The target is 50S ribosomal protein L7/L12 from unclassified Spirulinaceae.

Target sequence: MASVKVLAIVEQLKTLTLAETTELITLIETTFGVNVAPLQLKLQPPANPLTADLTSKTFAVVLEAVPTNKQAAALQIVWHASGSSLKQAKTLVQSLPSTIQAAVTFEEARTLKHRLESFGAKVTLQAAG

Starting minibinder sequence: MTRSQRLFEEAIRHLHRIADVQAEMEEVGPDSPLLQRLLSDNQERAGRALDAGFEARDEEQNS

Modelled complex:
Amino acid sequence: MASVKVLAIVEQLKTLTLAETTELITLIETTFGVNVAPLQLKLQPPANPLTADLTSKTFAVVLEAVPTNKQAAALQIVWHASGSSLKQAKTLVQSLPSTIQAAVTFEEARTLKHRLESFGAKVTLQAAG
Amino acid sequence: MTRSQRLFEEAIRHLHRIADVQAEMEEVGPDSPLLQRLLSDNQERAGRALDAGFEARDEEQNS
């Protein structure tokens, strides 16, 4: 059973064009006082000066296999985790085994591994260091 | 940051994903079942986050 309000919102979202979707984002930010950087550039592993956790950012997450009925879920997770474009994420998922994160902390790698394994994907963590 | 603001930020993240999928569909065509699934999934998640954000904001204003 789906909420009538949620269904109506989703139906409205389905009618939006790319330009209208972008405009809605701006209106939500303005109306509700939120600020979400539009974000690709947030980027890639921050090249910040040394922090207490920098030495632990030597783990790579390698996606070994994905169940064929879960490719959309895996793509969405890879897309969010890699921070790259949707095209790049599609390539990674289609050319397994693929490294989907190259330099992350152990906690970040473990969280991603757990999410992918929860629906049957095979994931390996590799220390590069 | 309030709970409603966190939920609206989540909705915006999904709206950005929708825009990225829409741009990809313009390049390669809308016929990809994968792109359609990604579009639908993020539309649903954005809608749920917006609805939850509106409810949280109402609770915050009504105390």

All structures and binding effects here come from computation, not measurement.

## Step 1

Problem: Classify the binder variant L35→M/A46→E/R48→F as affinity-enhancing, affinity-reducing, or neutral.

Solution: Predicted to be strongly affinity-reducing. On the binder's second helix, L35 rests against target L86, while A46 and R48 graze target L13 and V6. The variant cannot be placed reliably, so contacts cannot identify the cause. The starting design remains the parent sequence.

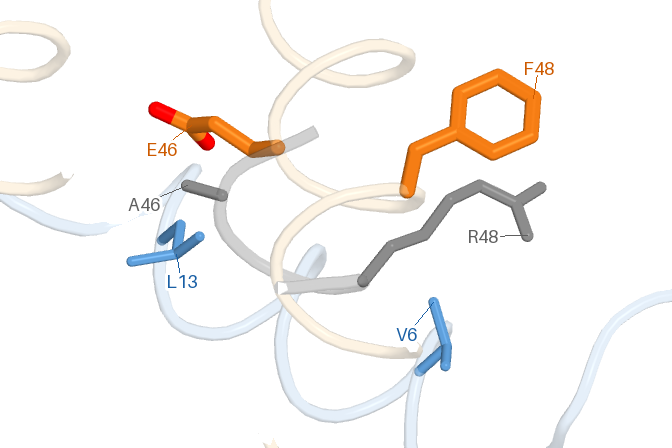
A46→E/R48→F laid onto the earlier pose near target V6 and L13, with old side chains gray, new ones orange and target residues blue. These views use one predicted model apiece and draw its polar contacts as dashes; some don't hold up in repeat predictions, and the text doesn't count them.

## Step 2

Problem: What's the verdict on Q5→N/Q22→R?

Solution: Unfavourable, with weaker predicted binding. Both first-helix glutamines form hydrogen bonds, Q5 to the target's F32 backbone and Q22 to its L16 backbone and T21. A shorter asparagine or longer arginine may miss these partners, though the variant's placement is uncertain. The parent sequence stays.

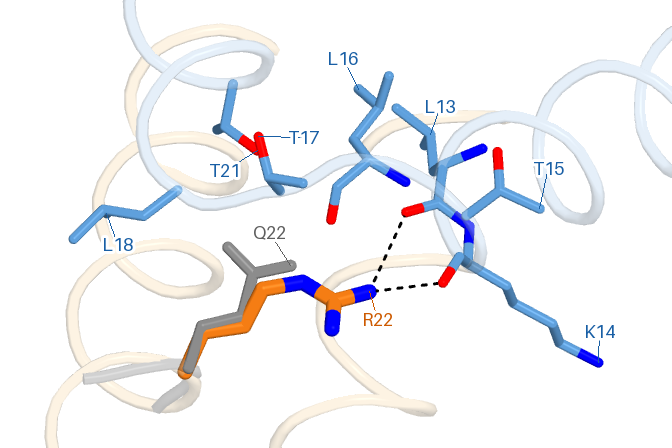
Q22→R with target L16, L18 and T21.

## Step 3

Problem: Could E24→K/L38→I/E44→K/R57→E weaken the interaction?

Solution: Unlikely; predicted binding stays similar. Reversing the charge of E24 removes its salt bridge to target K90, and I38 loses leucine's contacts with target L75, Q76 and L86. K44 still skims target V10, and E57 still meets target F32. The contacts do not explain this tolerance. Nothing is carried forward.

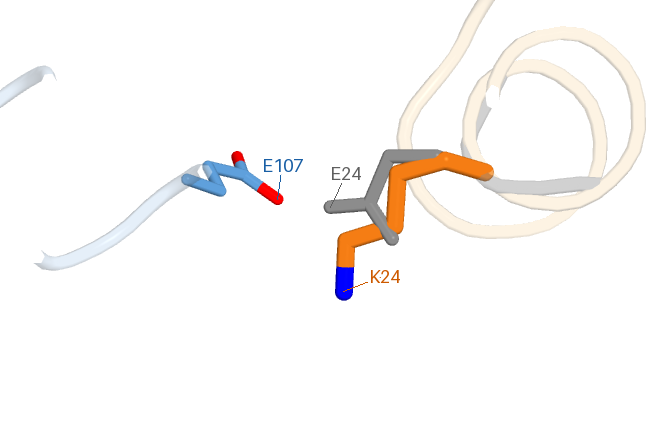
E24→K with target E107, the old binder laid onto the new pose.

## Step 4

Problem: Does E9→T/L35→N/D41→N enhance binding?

Solution: No, modelled binding is essentially unaltered. The shorter T9 draws back from target V34 and V36, while N35 trades contact with target L86 for a hydrogen bond to target K90. N41 stays marginal beside target Q76. Losses and gains may cancel, and the parent sequence stands.

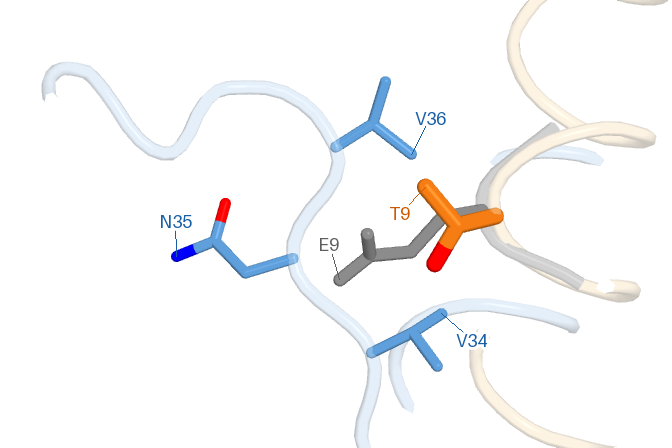
E9→T with target V34, N35 and V36.

## Step 5

Problem: Estimate whether F8→I/H14→S improves, impairs, or maintains binding.

Solution: It is expected to maintain binding. In the first helix, F8 spans target I28, F32 and V34, whereas I8 reaches only F32, which may be enough. Position 14 has no lasting contact either way. Neither substitution is kept.

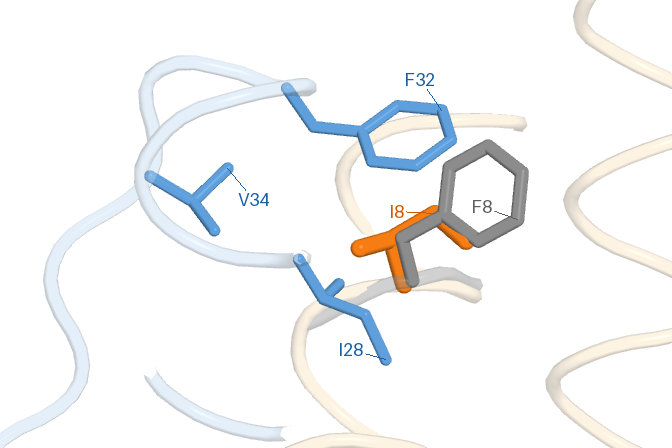
F8→I with target I28, F32 and V34.

## Step 6

Problem: Classify the effect of R13→Q/D41→R/Q43→W/G47→Y on affinity.

Solution: Strongly affinity-reducing in the prediction, and not retained. R13 and D41 are peripheral, Q43 lies against target K14, and G47 sits close to target V6, I9, V10 and L13. Large rings at 43 and 47 may crowd this target helix, but no dependable pose confirms it.

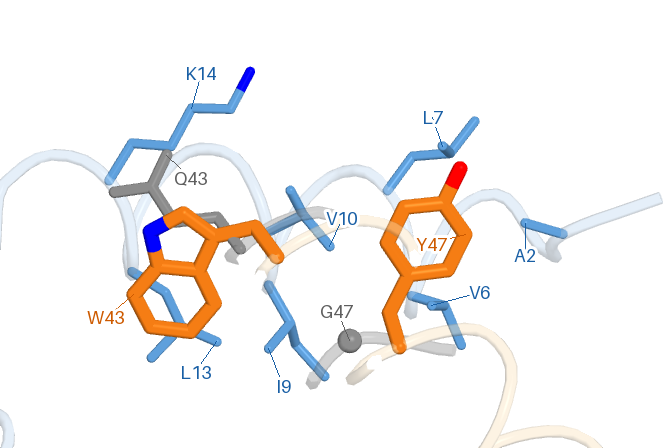
Q43→W/G47→Y with target V6, I9, V10, L13 and K14.

## Step 7

Problem: What's the verdict on I18→L/R37→K/E44→D?

Solution: Neutral, with predicted binding about the same. L18 loosens contact with target T21, K37 leaves target A72, and D44 still just brushes target V10. Each substitution preserves charge or hydrophobicity, which may soften its effect. The parent sequence stays.

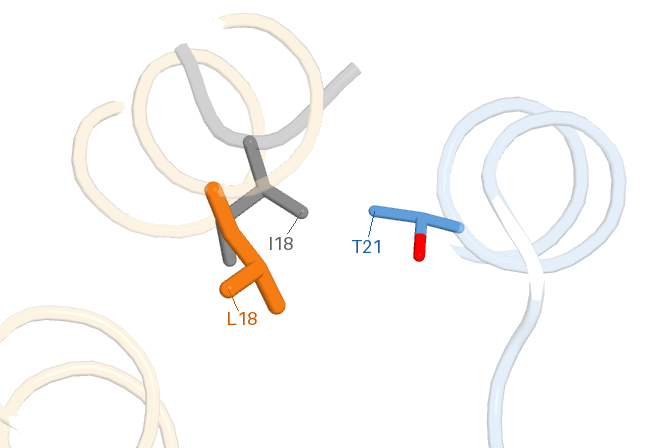
I18→L with target T21.

## Step 8

Problem: Could H16→R/A19→I/R37→H/R57→P weaken the interaction?

Solution: Unlikely; it is expected to stay similar. R16 gains a salt bridge to target E29, I19 fills in against target L18, T21 and T22, and H37 hydrogen-bonds to target Q76. However, P57 abandons target F32, and proline may disturb the second helix, offsetting those gains. None is kept.

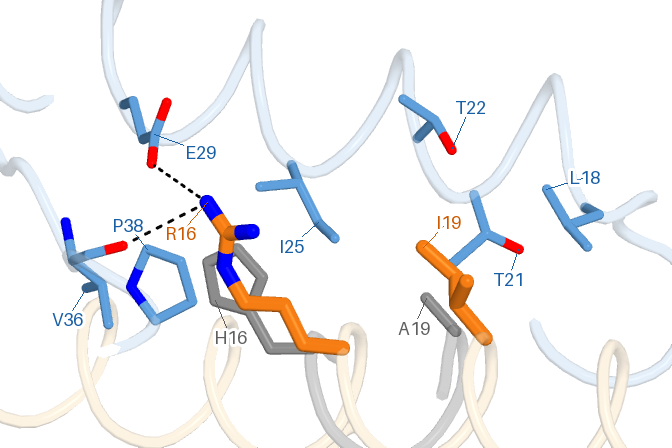
H16→R/A19→I with target L18, T21, T22, I25, E29 and V36.

## Step 9

Problem: Does N42→Y/R57→Y enhance binding?

Solution: Yes, it enhances predicted binding. In the second helix, N42 hardly reaches target Q76 and W79, whereas Y42 lies against W79. Y57 keeps arginine's contact with target F32. Both rings plausibly suit their aromatic neighbours, though their contributions cannot be separated. This variant becomes the parent sequence.

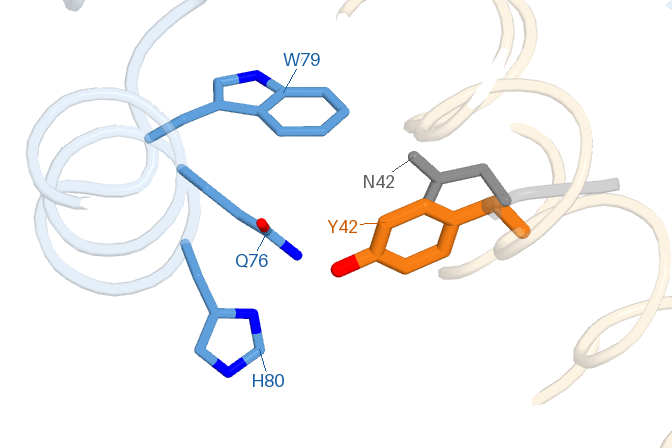
N42→Y with target Q76, W79 and H80.

## Step 10

Problem: Estimate whether L34→K/Y57→M improves, impairs, or maintains binding.

Solution: It is predicted to impair binding. L34 covers target A72 and L75, a nonpolar patch that K34 fails to hold, perhaps because of its charge. M57 still meets target F32, but the binder shifts, and its R17 loses contact with target W79. The parent sequence stays.

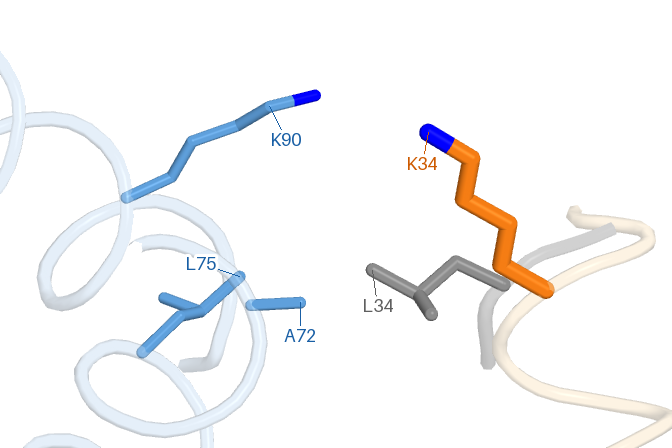
L34→K with target A72, L75 and K90.

## Step 11

Problem: Classify Q5→R/A23→V as affinity-enhancing, affinity-reducing, or neutral.

Solution: Affinity-reducing, as modelled. R5 moves glutamine's backbone hydrogen bond from target F32 to G33, and V23 fits closer to target L18. Meanwhile, binder D20 loses hydrogen bonds to target W79 and L86, suggesting that the first helix seats differently. Both substitutions are dropped.

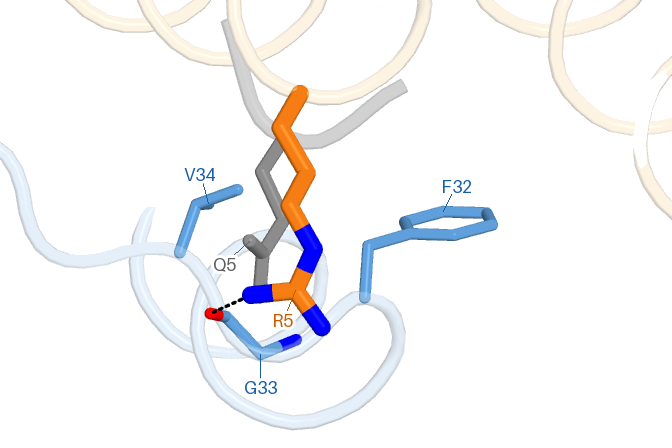
Q5→R with target F32, G33 and V34.

## Step 12

Problem: What's the verdict on R37→K/E44→K/A46→E?

Solution: Neutral; computed binding hardly changes. Like their predecessors, K37 and K44 only skim target Q76 and V10, while E46 reaches further onto target L13. Glutamate fits here, so A46→E alone probably does not explain step 1. The parent sequence stands.

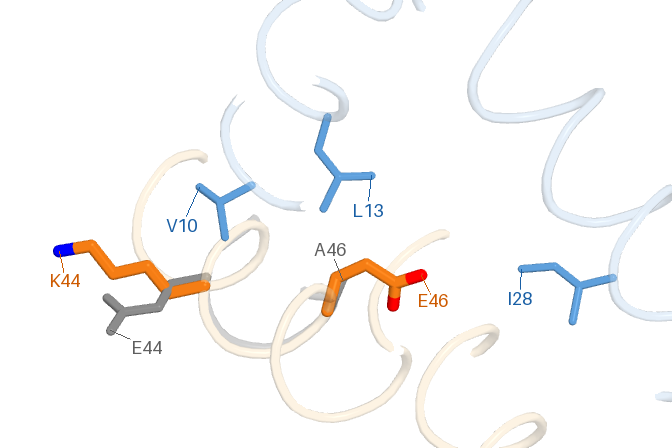
A46→E/E44→K with target V10, L13 and I28.

## Step 13

Problem: Could R17→G/V21→I/Q43→R weaken the interaction?

Solution: Yes, it is predicted to weaken it. R17 lies along target L39 and W79 and hydrogen-bonds to the W79 backbone. Glycine gives up nearly all of this and may loosen the first helix. I21 adds contact with target L86 and R43 retains target L13 and K14, apparently without compensating. Nothing is kept.

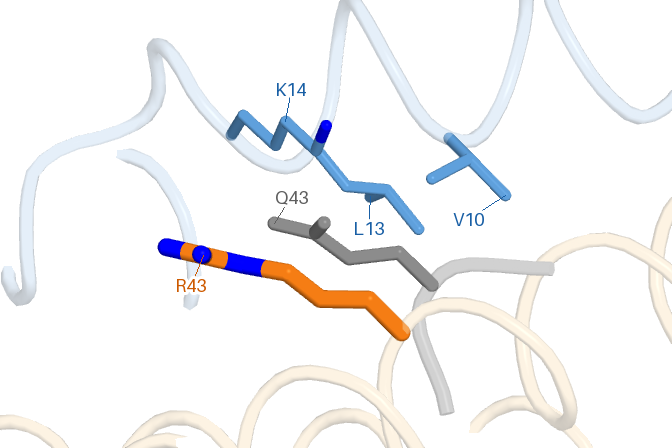
Q43→R with target V10, L13 and K14.

## Step 14

Problem: Does L15→W/H16→W/L34→Y enhance binding?

Solution: No, it greatly reduces predicted binding. L15 nestles among target T21, L24 and I25, H16 meets target I25 and P38, and L34 covers target A72 and L75. Larger rings may overfill these sites, although the variant has no trustworthy pose to check. The parent sequence stays.

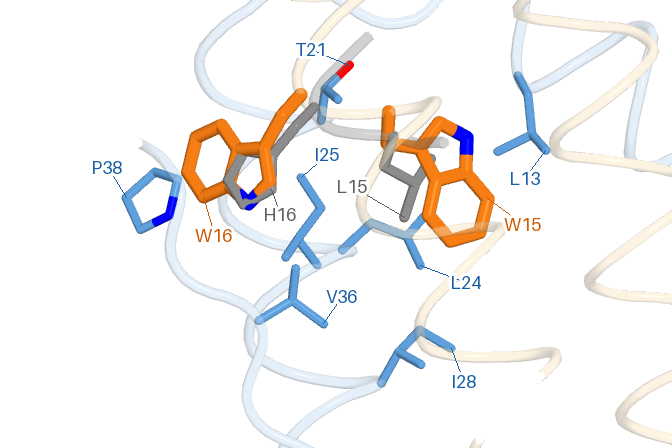
L15→W/H16→W with target T21, L24, I25, V36 and P38.

## Step 15

Problem: Estimate whether E9→R/A46→Q improves, impairs, or maintains binding.

Solution: It is expected to impair binding severely, and is dropped. E9 rests on target V34 and V36, and A46 grazes target L13. Since position 46 tolerates the similarly sized glutamate, arginine at 9 is the likelier cause, but the new contacts cannot be modelled reliably.

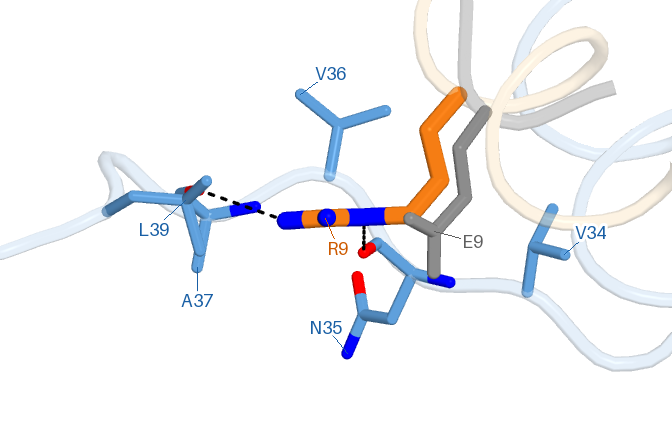
E9→R with target V34, N35 and V36.

## Step 16

Problem: Classify the effect of I12→S/H16→K/D20→A/S32→D on affinity.

Solution: Predicted to be affinity-enhancing. S12 gives up isoleucine's contacts with target I25 and I28 but hydrogen-bonds to target E29. K16 adds a salt bridge to that glutamate and bonds to the target backbone at V36 and A37. A20 loses aspartate's hydrogen bonds yet stays against target W79. In the binder's loop, D32 pairs with target K90, where serine has no stable partner. Better charge matching may explain the joint gain, and all four enter the parent sequence.

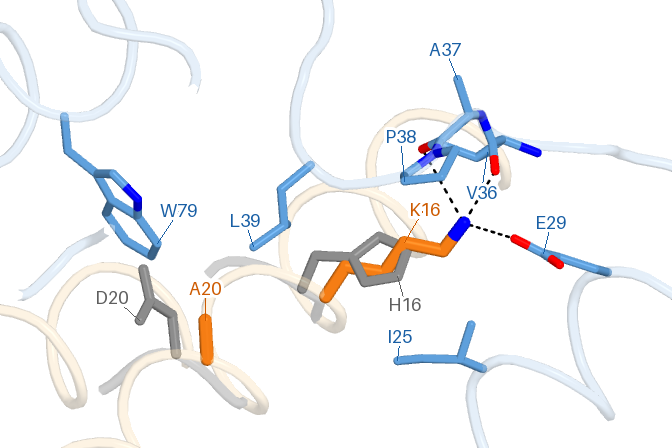
H16→K/D20→A with target I25, E29, V36, A37, L39 and W79.

## Step 17

Problem: What's the verdict on E24→D/L35→D/D51→Q?

Solution: Favourable: predicted binding improves. D24 restores the salt bridge to target K90 that E24 loses in step 16, and D35 replaces leucine's nonpolar contacts with a bridge to the same lysine. Q51 stays against target K5 and V6 but gives up the bridge to K5. The acidic cluster plausibly outweighs that loss. This variant becomes the parent sequence.

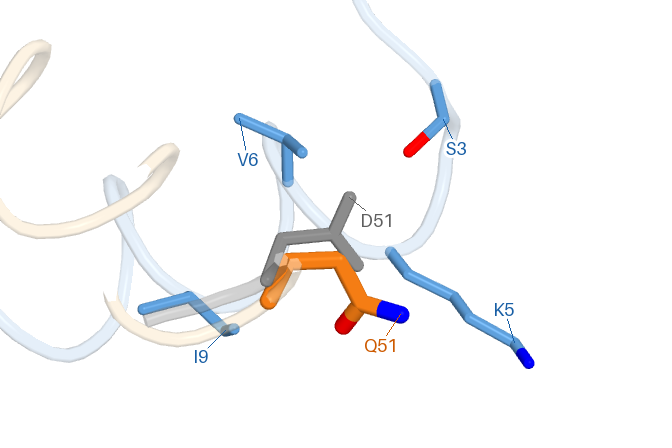
D51→Q with target K5, V6 and I9.

## Step 18

Problem: Could E9→K/L38→F weaken the interaction?

Solution: Yes, it is predicted to weaken it sharply. Yet K9 adds contact with target V34, and F38 with target A72. Binder K16, L34 and D41 lose contacts elsewhere, but these hardly explain so large a drop. As in step 15, a positive charge at 9 is suspect, though the bulkier F38 may contribute. Neither is kept.

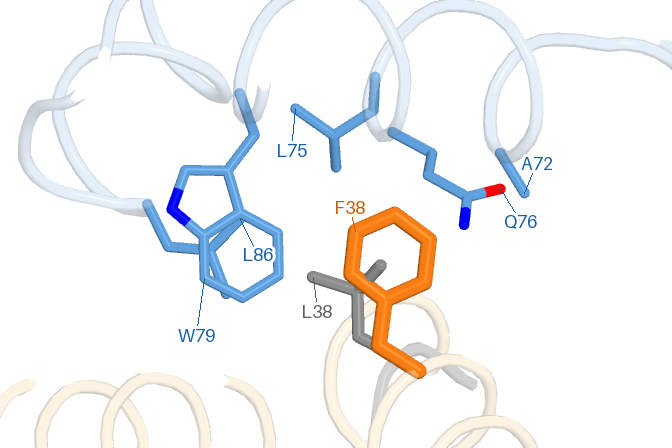
L38→F with target A72, L75, Q76, W79 and L86.

## Step 19

Problem: Does Y42→W/Q43→T/R45→L enhance binding?

Solution: No, modelled binding falls steeply. W42 keeps target W79 but trades tyrosine's hydrogen bond to target H80 for one to Q76. T43 exchanges target K14 for V10, and L45 cannot make arginine's hydrogen bond to target Q76. Binder R17 also loses target H80, so disruption of this polar network may be responsible. The parent sequence stands.

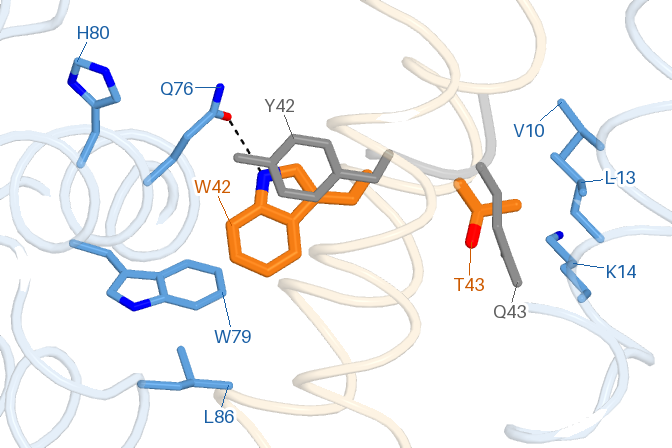
Y42→W/Q43→T with target V10, L13, K14, Q76, W79 and H80.

## What the target wants

The best design combines steps 9, 16 and 17 and is predicted to bind far better than the start, with a confidently modelled interface.

Final sequence: MTRSQRLFEEASRHLKRIAAVQADMEEVGPDDPLDQRLLSDYQERAGRALQAGFEAYDEEQNS

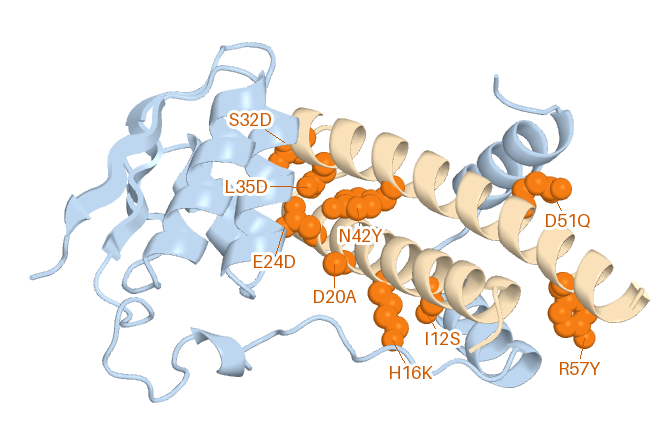
The final complex, with the target pale blue, the binder pale orange and side chains that differ from the start as orange spheres.

The predictions favour matched charges and hydrogen bonds: serine at binder position 12 and lysine at 16 facing target E29, and aspartates at 24, 32 and 35 around target K90. They also favour tyrosine at 42 and arginine at 17 against target W79 and H80, and tyrosine at 57 beside target F32, although that position is more tolerant. Leucines at 15, 34 and 38 supply nonpolar contact, while glutamines at 5 and 22 hold the target backbone.

Because the substitutions come in groups, each preference is an inference. On that basis, the predictions favour avoiding large rings at binder positions 15, 16, 34, 38, 43 and 47, positive charge at 5, 9, 22 and 34, glycine at 17, and tryptophan at 42.